# Design review: a minibinder against a Suppressor of fused-like protein

The target was a Suppressor of fused-like domain-containing protein from Bacillales, possibly a single domain of it: MKTFIEFLEDNLGEILYGFGDDAESAELPFQIVKFSKGPFQKTTTYSTLGLSNHILASPENEMEIRQELIMVSYSEFGDEGIPGILHQVGMSILKDHSALLRGDVIGPYGSLFDDSNLEALYSSIPVYFHDSFHSYDIDTNSSILMTWLIPITSQEAGFISKQGWDSFEDILEEKDPDLVDFYRESIV

The starting design was a 67-residue minibinder: MSERETPPQLAERFGISSRLAAILVMYGISGSDLPKDEERMARLRELGEEDFIDSETRKEIRELLSR

In the starting model, the binder's N-terminal loop and first helix lay against two stretches of the target, Glu62 to Glu64 and Thr140 to Leu145. Its second helix set Val25 and Met26 into a largely nonpolar patch formed by target Met63, Ile65, Leu101, Ile125, Leu145 and Thr147, beside target Arg102. The third helix and the following loop faced a more acidic surface that included target Glu60, Asp131, Asp166, Asp170 and Glu173.

All structures and binding effects described here came from computation, not experiment. Each round was compared with the parent, meaning the best design up to that point.

## 1. Glu5Met

Computed binding went down with Glu5Met, in the binder's N-terminal loop. The glutamate had rested against target Met63 and formed backbone-to-backbone hydrogen bonds with target Glu62 and Glu64. The variant could not be placed reliably on the target. Methionine offers the same backbone groups, so those bonds alone did not explain the loss.

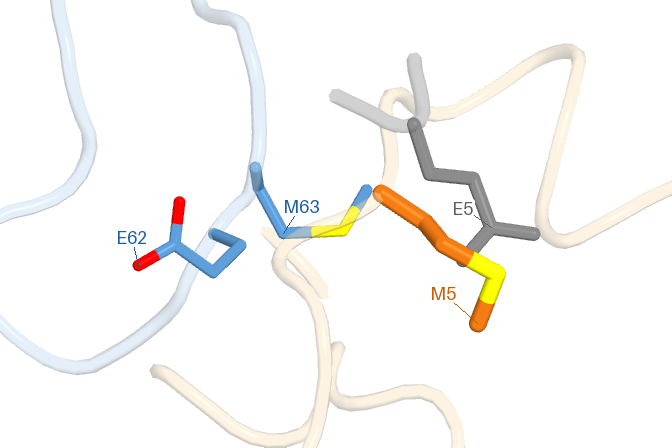
Glu5Met overlaid on the parent's pose, with the old side chain in gray, the new one in orange, and target Glu62 and Met63 in blue. Each close-up shows one of several predicted models, with close polar atoms joined by dashes; some don't hold up in repeat predictions, and the text doesn't count them.

## 2. Glu5His

Glu5His, at the same loop position, underperformed in silico. Again no dependable binding arrangement emerged. With both a flexible nonpolar chain and a polar ring falling short, glutamate may have helped the loop adopt the shape needed to pair with the target backbone.

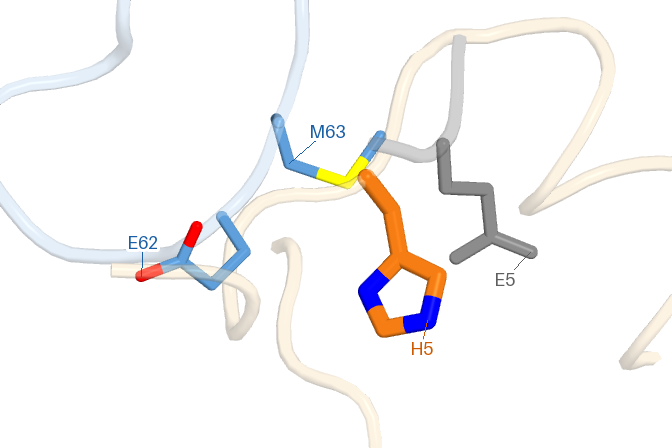
Glu5His laid onto the parent's pose beside target Glu62 and Met63.

## 3. Pro7Arg

The predicted effect of Pro7Arg, in the first helix, was negative. Proline had leaned on target Leu145, a nonpolar strand residue, whereas the arginine variant's placement was uncertain. A long, charged side chain was probably a poor match for that surface. The starting design remained the parent.

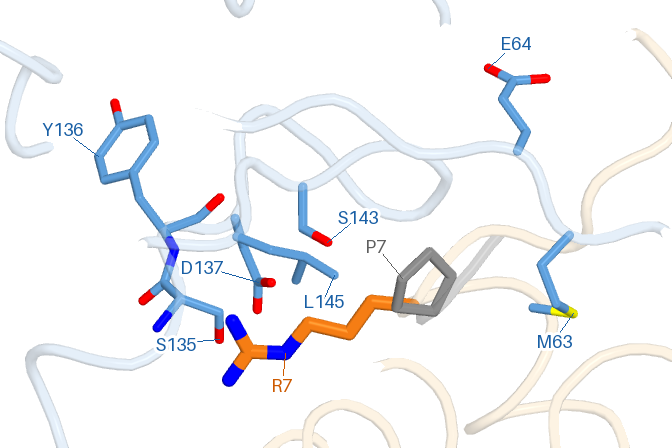
Pro7Arg superimposed on the parent's pose, with target residues including Met63, Asp137, Ser143 and Leu145.

## 4. Tyr27Asn

With Tyr27Asn, in the second helix, computed binding went up sharply. Tyrosine had hydrogen-bonded to target Arg102 and lain against both that residue and target Trp165. Asparagine kept a hydrogen bond to the arginine without the ring, and binder Glu50 gained a salt bridge to the same arginine.

The smaller polar side chain may have left room for this charge pair. That apparently outweighed the loss of binder Glu5's backbone bond to target Glu62 and of the contacts from binder Pro8 and Ile23 to target Thr140 and Ile125, respectively. This variant became the parent.

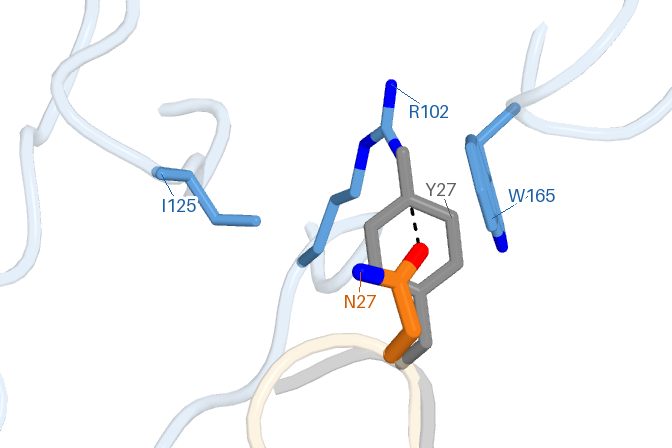
Tyr27Asn with target Arg102, Ile125 and Trp165.

## 5. Arg19Glu

Arg19Glu, in the second helix, left computed binding about the same and was not kept. Arginine had rested against target Asp131, while glutamate only grazed target Asp131 and Ser135. Tolerance of a charge reversal beside an aspartate suggested that this position contributed little electrostatic attraction.

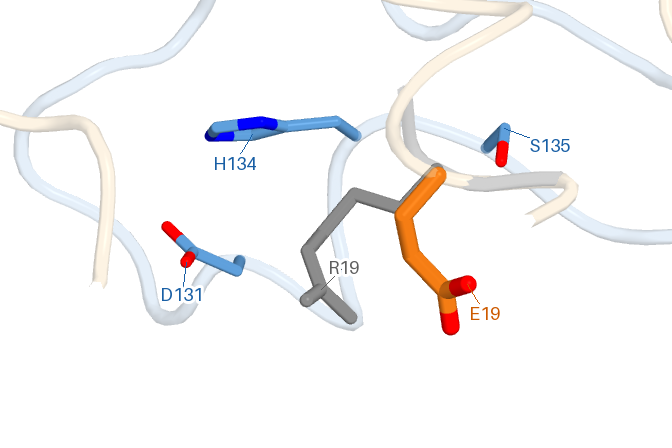
Arg19Glu near target Asp131, His134 and Ser135.

## 6. Pro7Leu

The predicted effect of Pro7Leu, in the first helix, was neutral, so proline stayed. Leucine preserved the contact with target Leu145 and also reached target Ser143. Binder Pro8 regained target Thr140, but binder Gly28 lost its backbone hydrogen bond to target Asn61. Taken with round 3, this suggested that nonpolar character mattered more here than the proline ring itself.

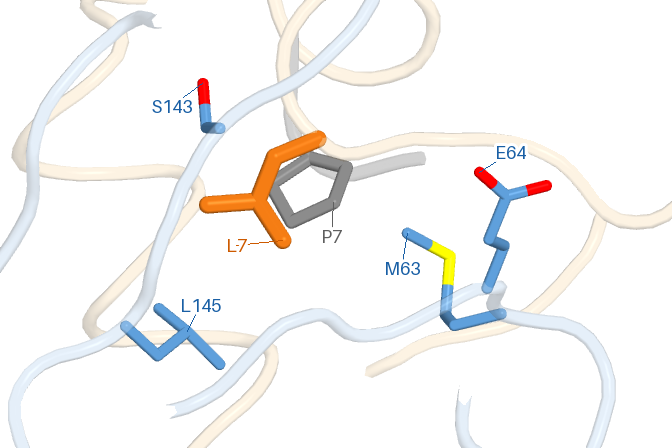
Pro7Leu among target Met63, Glu64, Ser143 and Leu145.

## 7. Asn27Trp

Asn27Trp, in the second helix, underperformed the parent in silico by a wide margin. The swap removed the amide that had hydrogen-bonded to target Arg102, and the complex could no longer be modelled with confidence. A bulky indole plausibly crowded the arginine and its pairing with binder Glu50.

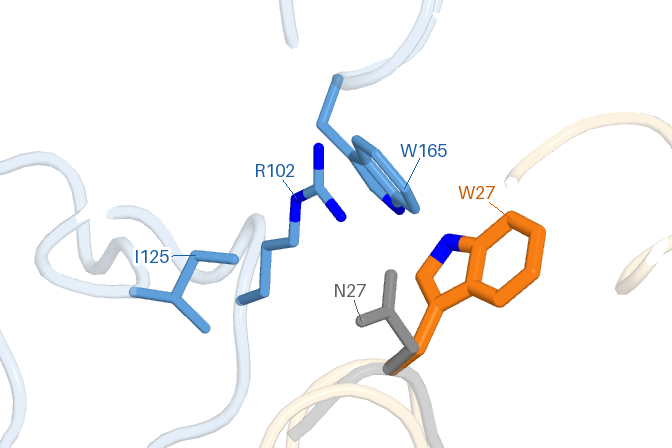
Asn27Trp beside target Arg102, Ile125 and Trp165.

## 8. Phe52Tyr

Computed binding was essentially unchanged by Phe52Tyr, in the loop after the third helix. Phenylalanine had contacted target Arg102, Ile125 and Val127. Tyrosine kept the two nonpolar partners, reached target His134 and hydrogen-bonded to the arginine. The new bond may only have repaid the cost of taking the hydroxyl out of water. The parent was retained.

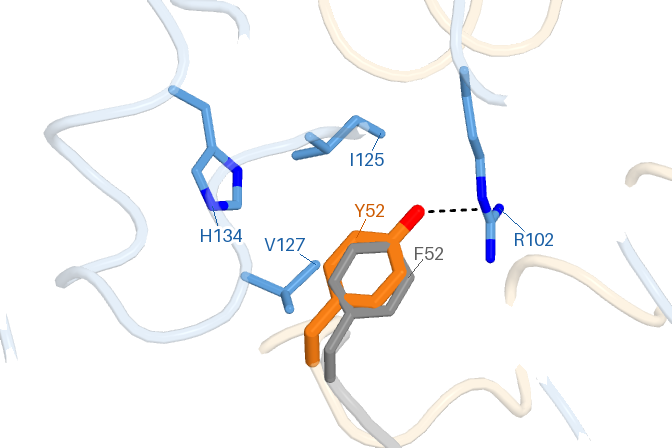
Phe52Tyr with target Arg102, Ile125, Val127 and His134.

## 9. Ala22Leu + Asp51Asn

Ala22Leu + Asp51Asn had a strongly negative predicted effect. Binder Ala22, in the second helix, had made only slight contact with target Ser135 and Leu145, and binder Asp51, in a loop, had sat near the like charge of target Glu173. The variant had no trustworthy docked position. Removing a repulsion would ordinarily help, which made crowding by leucine the likelier cause, but neither swap was tested alone.

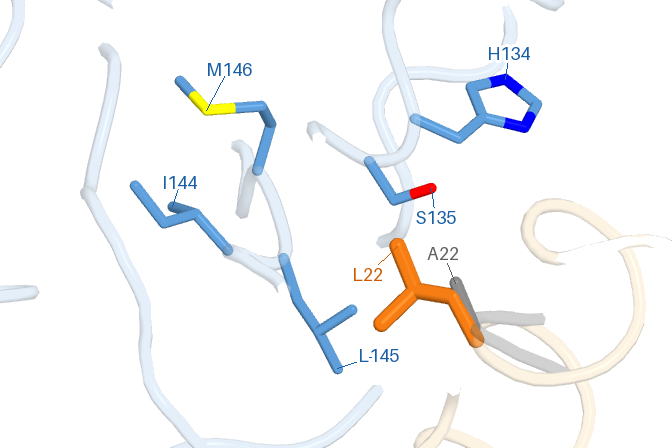
Ala22Leu overlaid on the parent's pose, with target residues including His134, Ser135 and Leu145.

## 10. Ala22Arg

Computed binding went down steeply with Ala22Arg. Alanine had just brushed the target's strands at Ser135 and Leu145, and with arginine the model settled on no convincing complex. The light contact probably reflected a tight gap under the second helix with little space to fill, a reading that also fitted round 9.

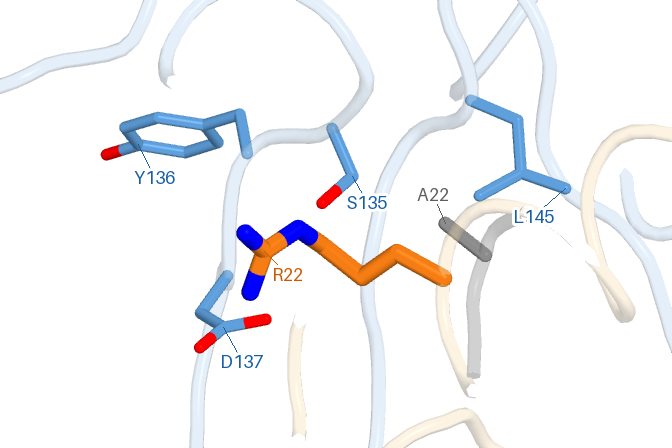
Ala22Arg laid onto the parent's pose near target Ser135, Tyr136, Asp137 and Leu145.

## 11. Thr6Leu

Thr6Leu, in the N-terminal loop, heavily underperformed in silico. Threonine had nestled against target Glu64 and Asn141 and hydrogen-bonded to the latter's backbone, linking two target loops. The variant's position was unresolved. Leucine is larger and has no hydroxyl, so it likely could not maintain that polar link.

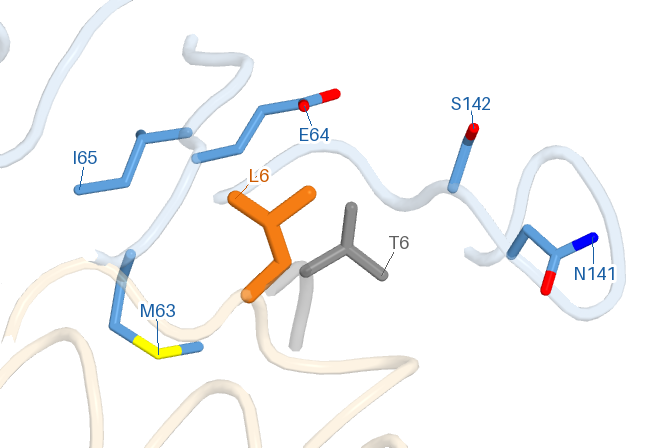
Thr6Leu superimposed on the parent's pose, with target residues including Glu64, Asn141 and Ser142.

## 12. Ile23Val

For Ile23Val, in the second helix, the predicted effect was negative. Isoleucine had lightly touched target Ile125 and His134, and valine kept only the faint histidine contact. Binder Phe52 also lost target Ile125 and met target Glu169 instead. The extra carbon of isoleucine may therefore have supported the neighboring nonpolar packing, despite making little direct contact.

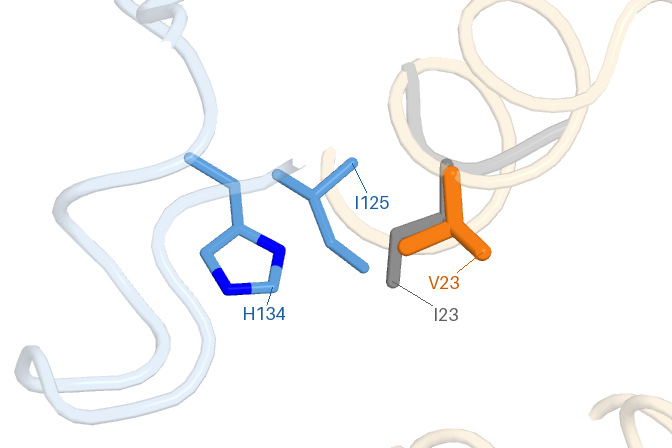
Ile23Val next to target Ile125 and His134.

## 13. Asn27Leu

Asn27Leu sent computed binding far down. Leucine is close to asparagine in size, but its side chain cannot hydrogen-bond to target Arg102, and no reliable complex was obtained. Across the four residues compared at this second-helix position, the simplest inference was that it needed both compactness and polarity.

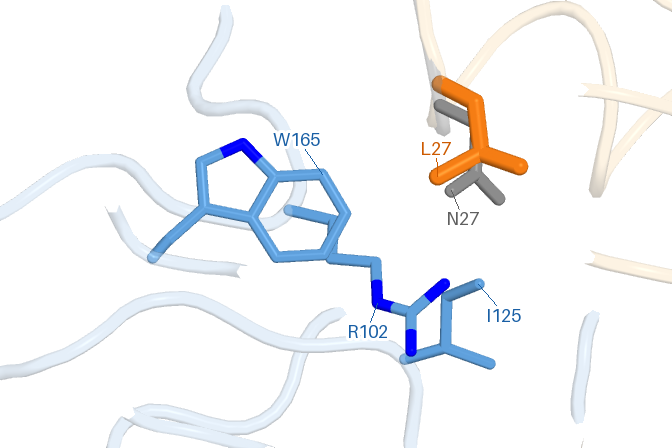
Asn27Leu overlaid on the parent's pose beside target Arg102, Ile125 and Trp165.

## 14. Phe52Leu

The loop swap Phe52Leu outperformed the parent in silico and was carried forward. Leucine gave up the ring's contacts with target Arg102 and Ile125, kept target Val127 and added target Tyr128. Elsewhere, binder Arg19 and Ala22 came against target His134, and binder Arg43 formed a salt bridge with target Asp166. A smaller aliphatic side chain may have let the binder settle more comfortably than either aromatic residue had.

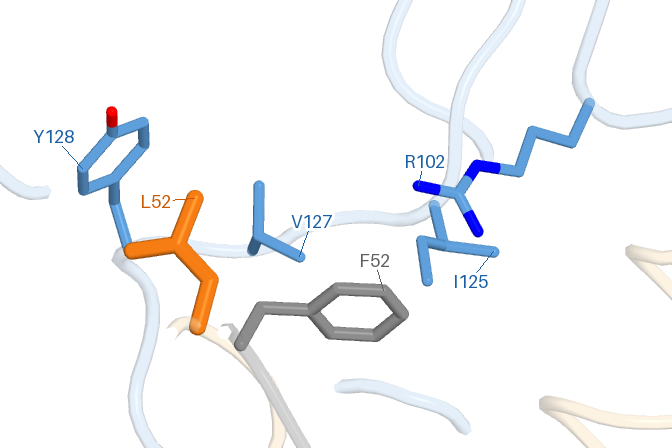
Phe52Leu with target Arg102, Ile125, Val127 and Tyr128.

## 15. Ser32Lys + Asp33His

Computed binding went up with Ser32Lys + Asp33His, in the loop between the second and third helices, and the variant became the parent. At binder position 32, a hydrogen bond to target Glu62 became a salt bridge. At position 33, a glancing contact moved from target Asn61 to Glu60. Binder Gly28 lost its backbone bond to target Asn61.

Both swaps made the binder more positive, or less negative, beside an acidic target loop. That plausibly accounted for the gain, though their separate contributions were unknown.

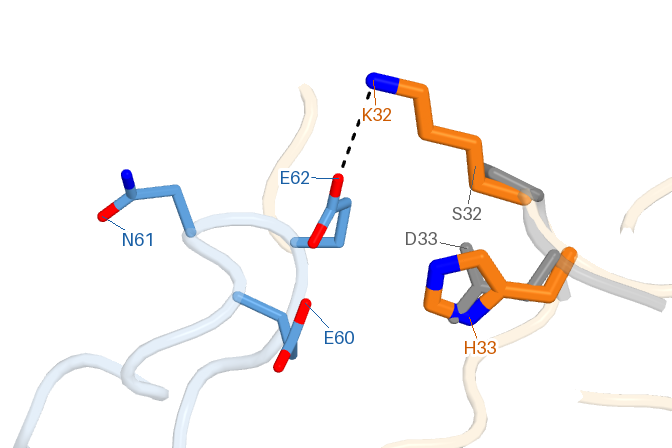
Ser32Lys + Asp33His alongside target Glu60, Asn61 and Glu62.

## 16. Arg19Ile + Met26Gln

The second-helix pair Arg19Ile + Met26Gln greatly underperformed in silico. Binder position 19 kept target Asp131 but lost target His134. Methionine had fitted among target Leu101, Ile125, Leu145 and Thr147. Glutamine lost the first of these and hydrogen-bonded to the threonine, while keeping the other two and the backbone bond to target Arg102.

The binder also shifted, separating its Ala22 from target His134 and its Glu50 from target Arg102. Placing an amide in a nonpolar pocket was the likelier problem, given the tolerance at position 19 in round 5, but the swaps were not separated.

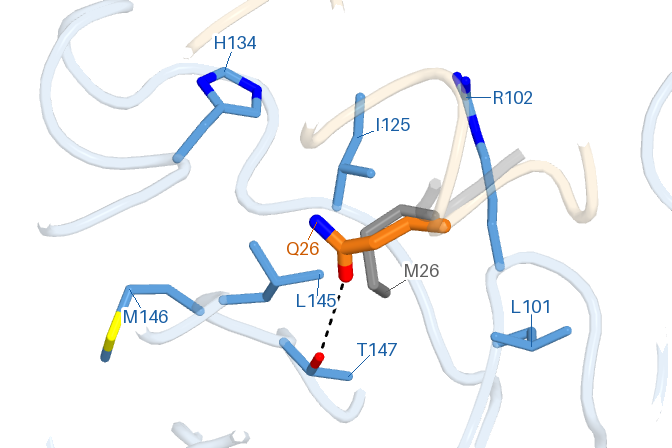
Met26Gln among target residues including Leu101, Arg102, Ile125, Leu145 and Thr147.

## 17. Glu50Arg + Asp54Pro

A large negative predicted effect followed Glu50Arg + Asp54Pro, in the loop after the third helix. Binder Arg50 formed salt bridges with target Asp170 and Glu173 and a hydrogen bond to the backbone of target Asp166, but it put a like charge beside target Arg102, glutamate's former partner. Binder Glu46 also came near target Asp170, another like-charge pairing. Binder Pro54 kept contact with target Asp131 without aspartate's repulsion.

The broken arginine pairing may have outweighed the new bonds, or proline may have distorted the loop. The round could not distinguish these, and the parent stood.

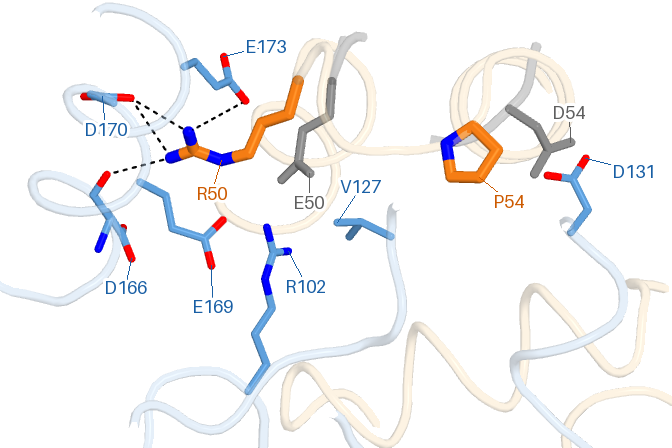
Glu50Arg + Asp54Pro with target residues including Arg102, Asp131, Asp166, Asp170 and Glu173.

## The resulting design

The best design carried Tyr27Asn + Ser32Lys + Asp33His + Phe52Leu: MSERETPPQLAERFGISSRLAAILVMNGISGKHLPKDEERMARLRELGEEDLIDSETRKEIRELLSR

It far outperformed the starting design in silico, and its interface was predicted with confidence.

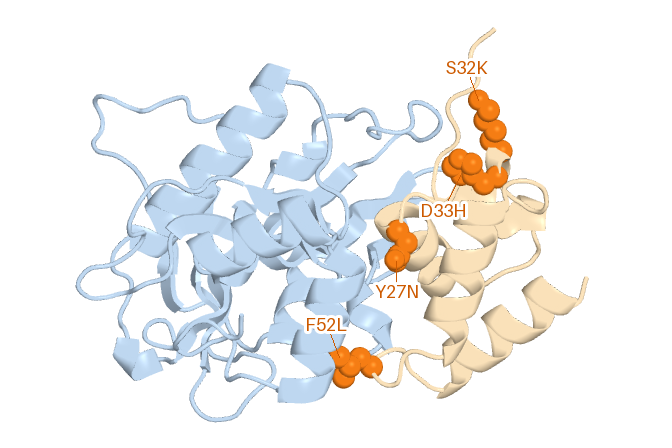
The whole final complex, with the target in pale blue, the binder in pale orange, and side chains that differ from the start as orange spheres.

## What this target wants from a binder

The predictions favored a nonpolar center on the second helix, with binder Val25 against target Met63, Ile65 and Leu145, and binder Met26 among target Leu101, Ile125, Leu145 and Thr147. Nearby, they preferred a small alanine at binder position 22 and isoleucine over valine at 23. Target Arg102 was best met by a compact hydrogen-bonding residue at binder position 27 and, apparently, an acid at 50. At binder position 52, leucine against target Val127 and Tyr128 ranked above both aromatics.

At the edges, the models favored keeping binder Glu5 and Thr6 along the target loops, a nonpolar residue at 7, and the Lys32 and His33 pair facing target Glu60 and Glu62. Binder position 19 tolerated a charge reversal.

On the binder, the predictions argued against arginine at 7 or 22, methionine or histidine at 5, leucine at 6, and bulky or nonpolar residues at 27. Leucine at 22, glutamine at 26, arginine at 50 and proline at 54 also looked risky, although that evidence came only from paired swaps.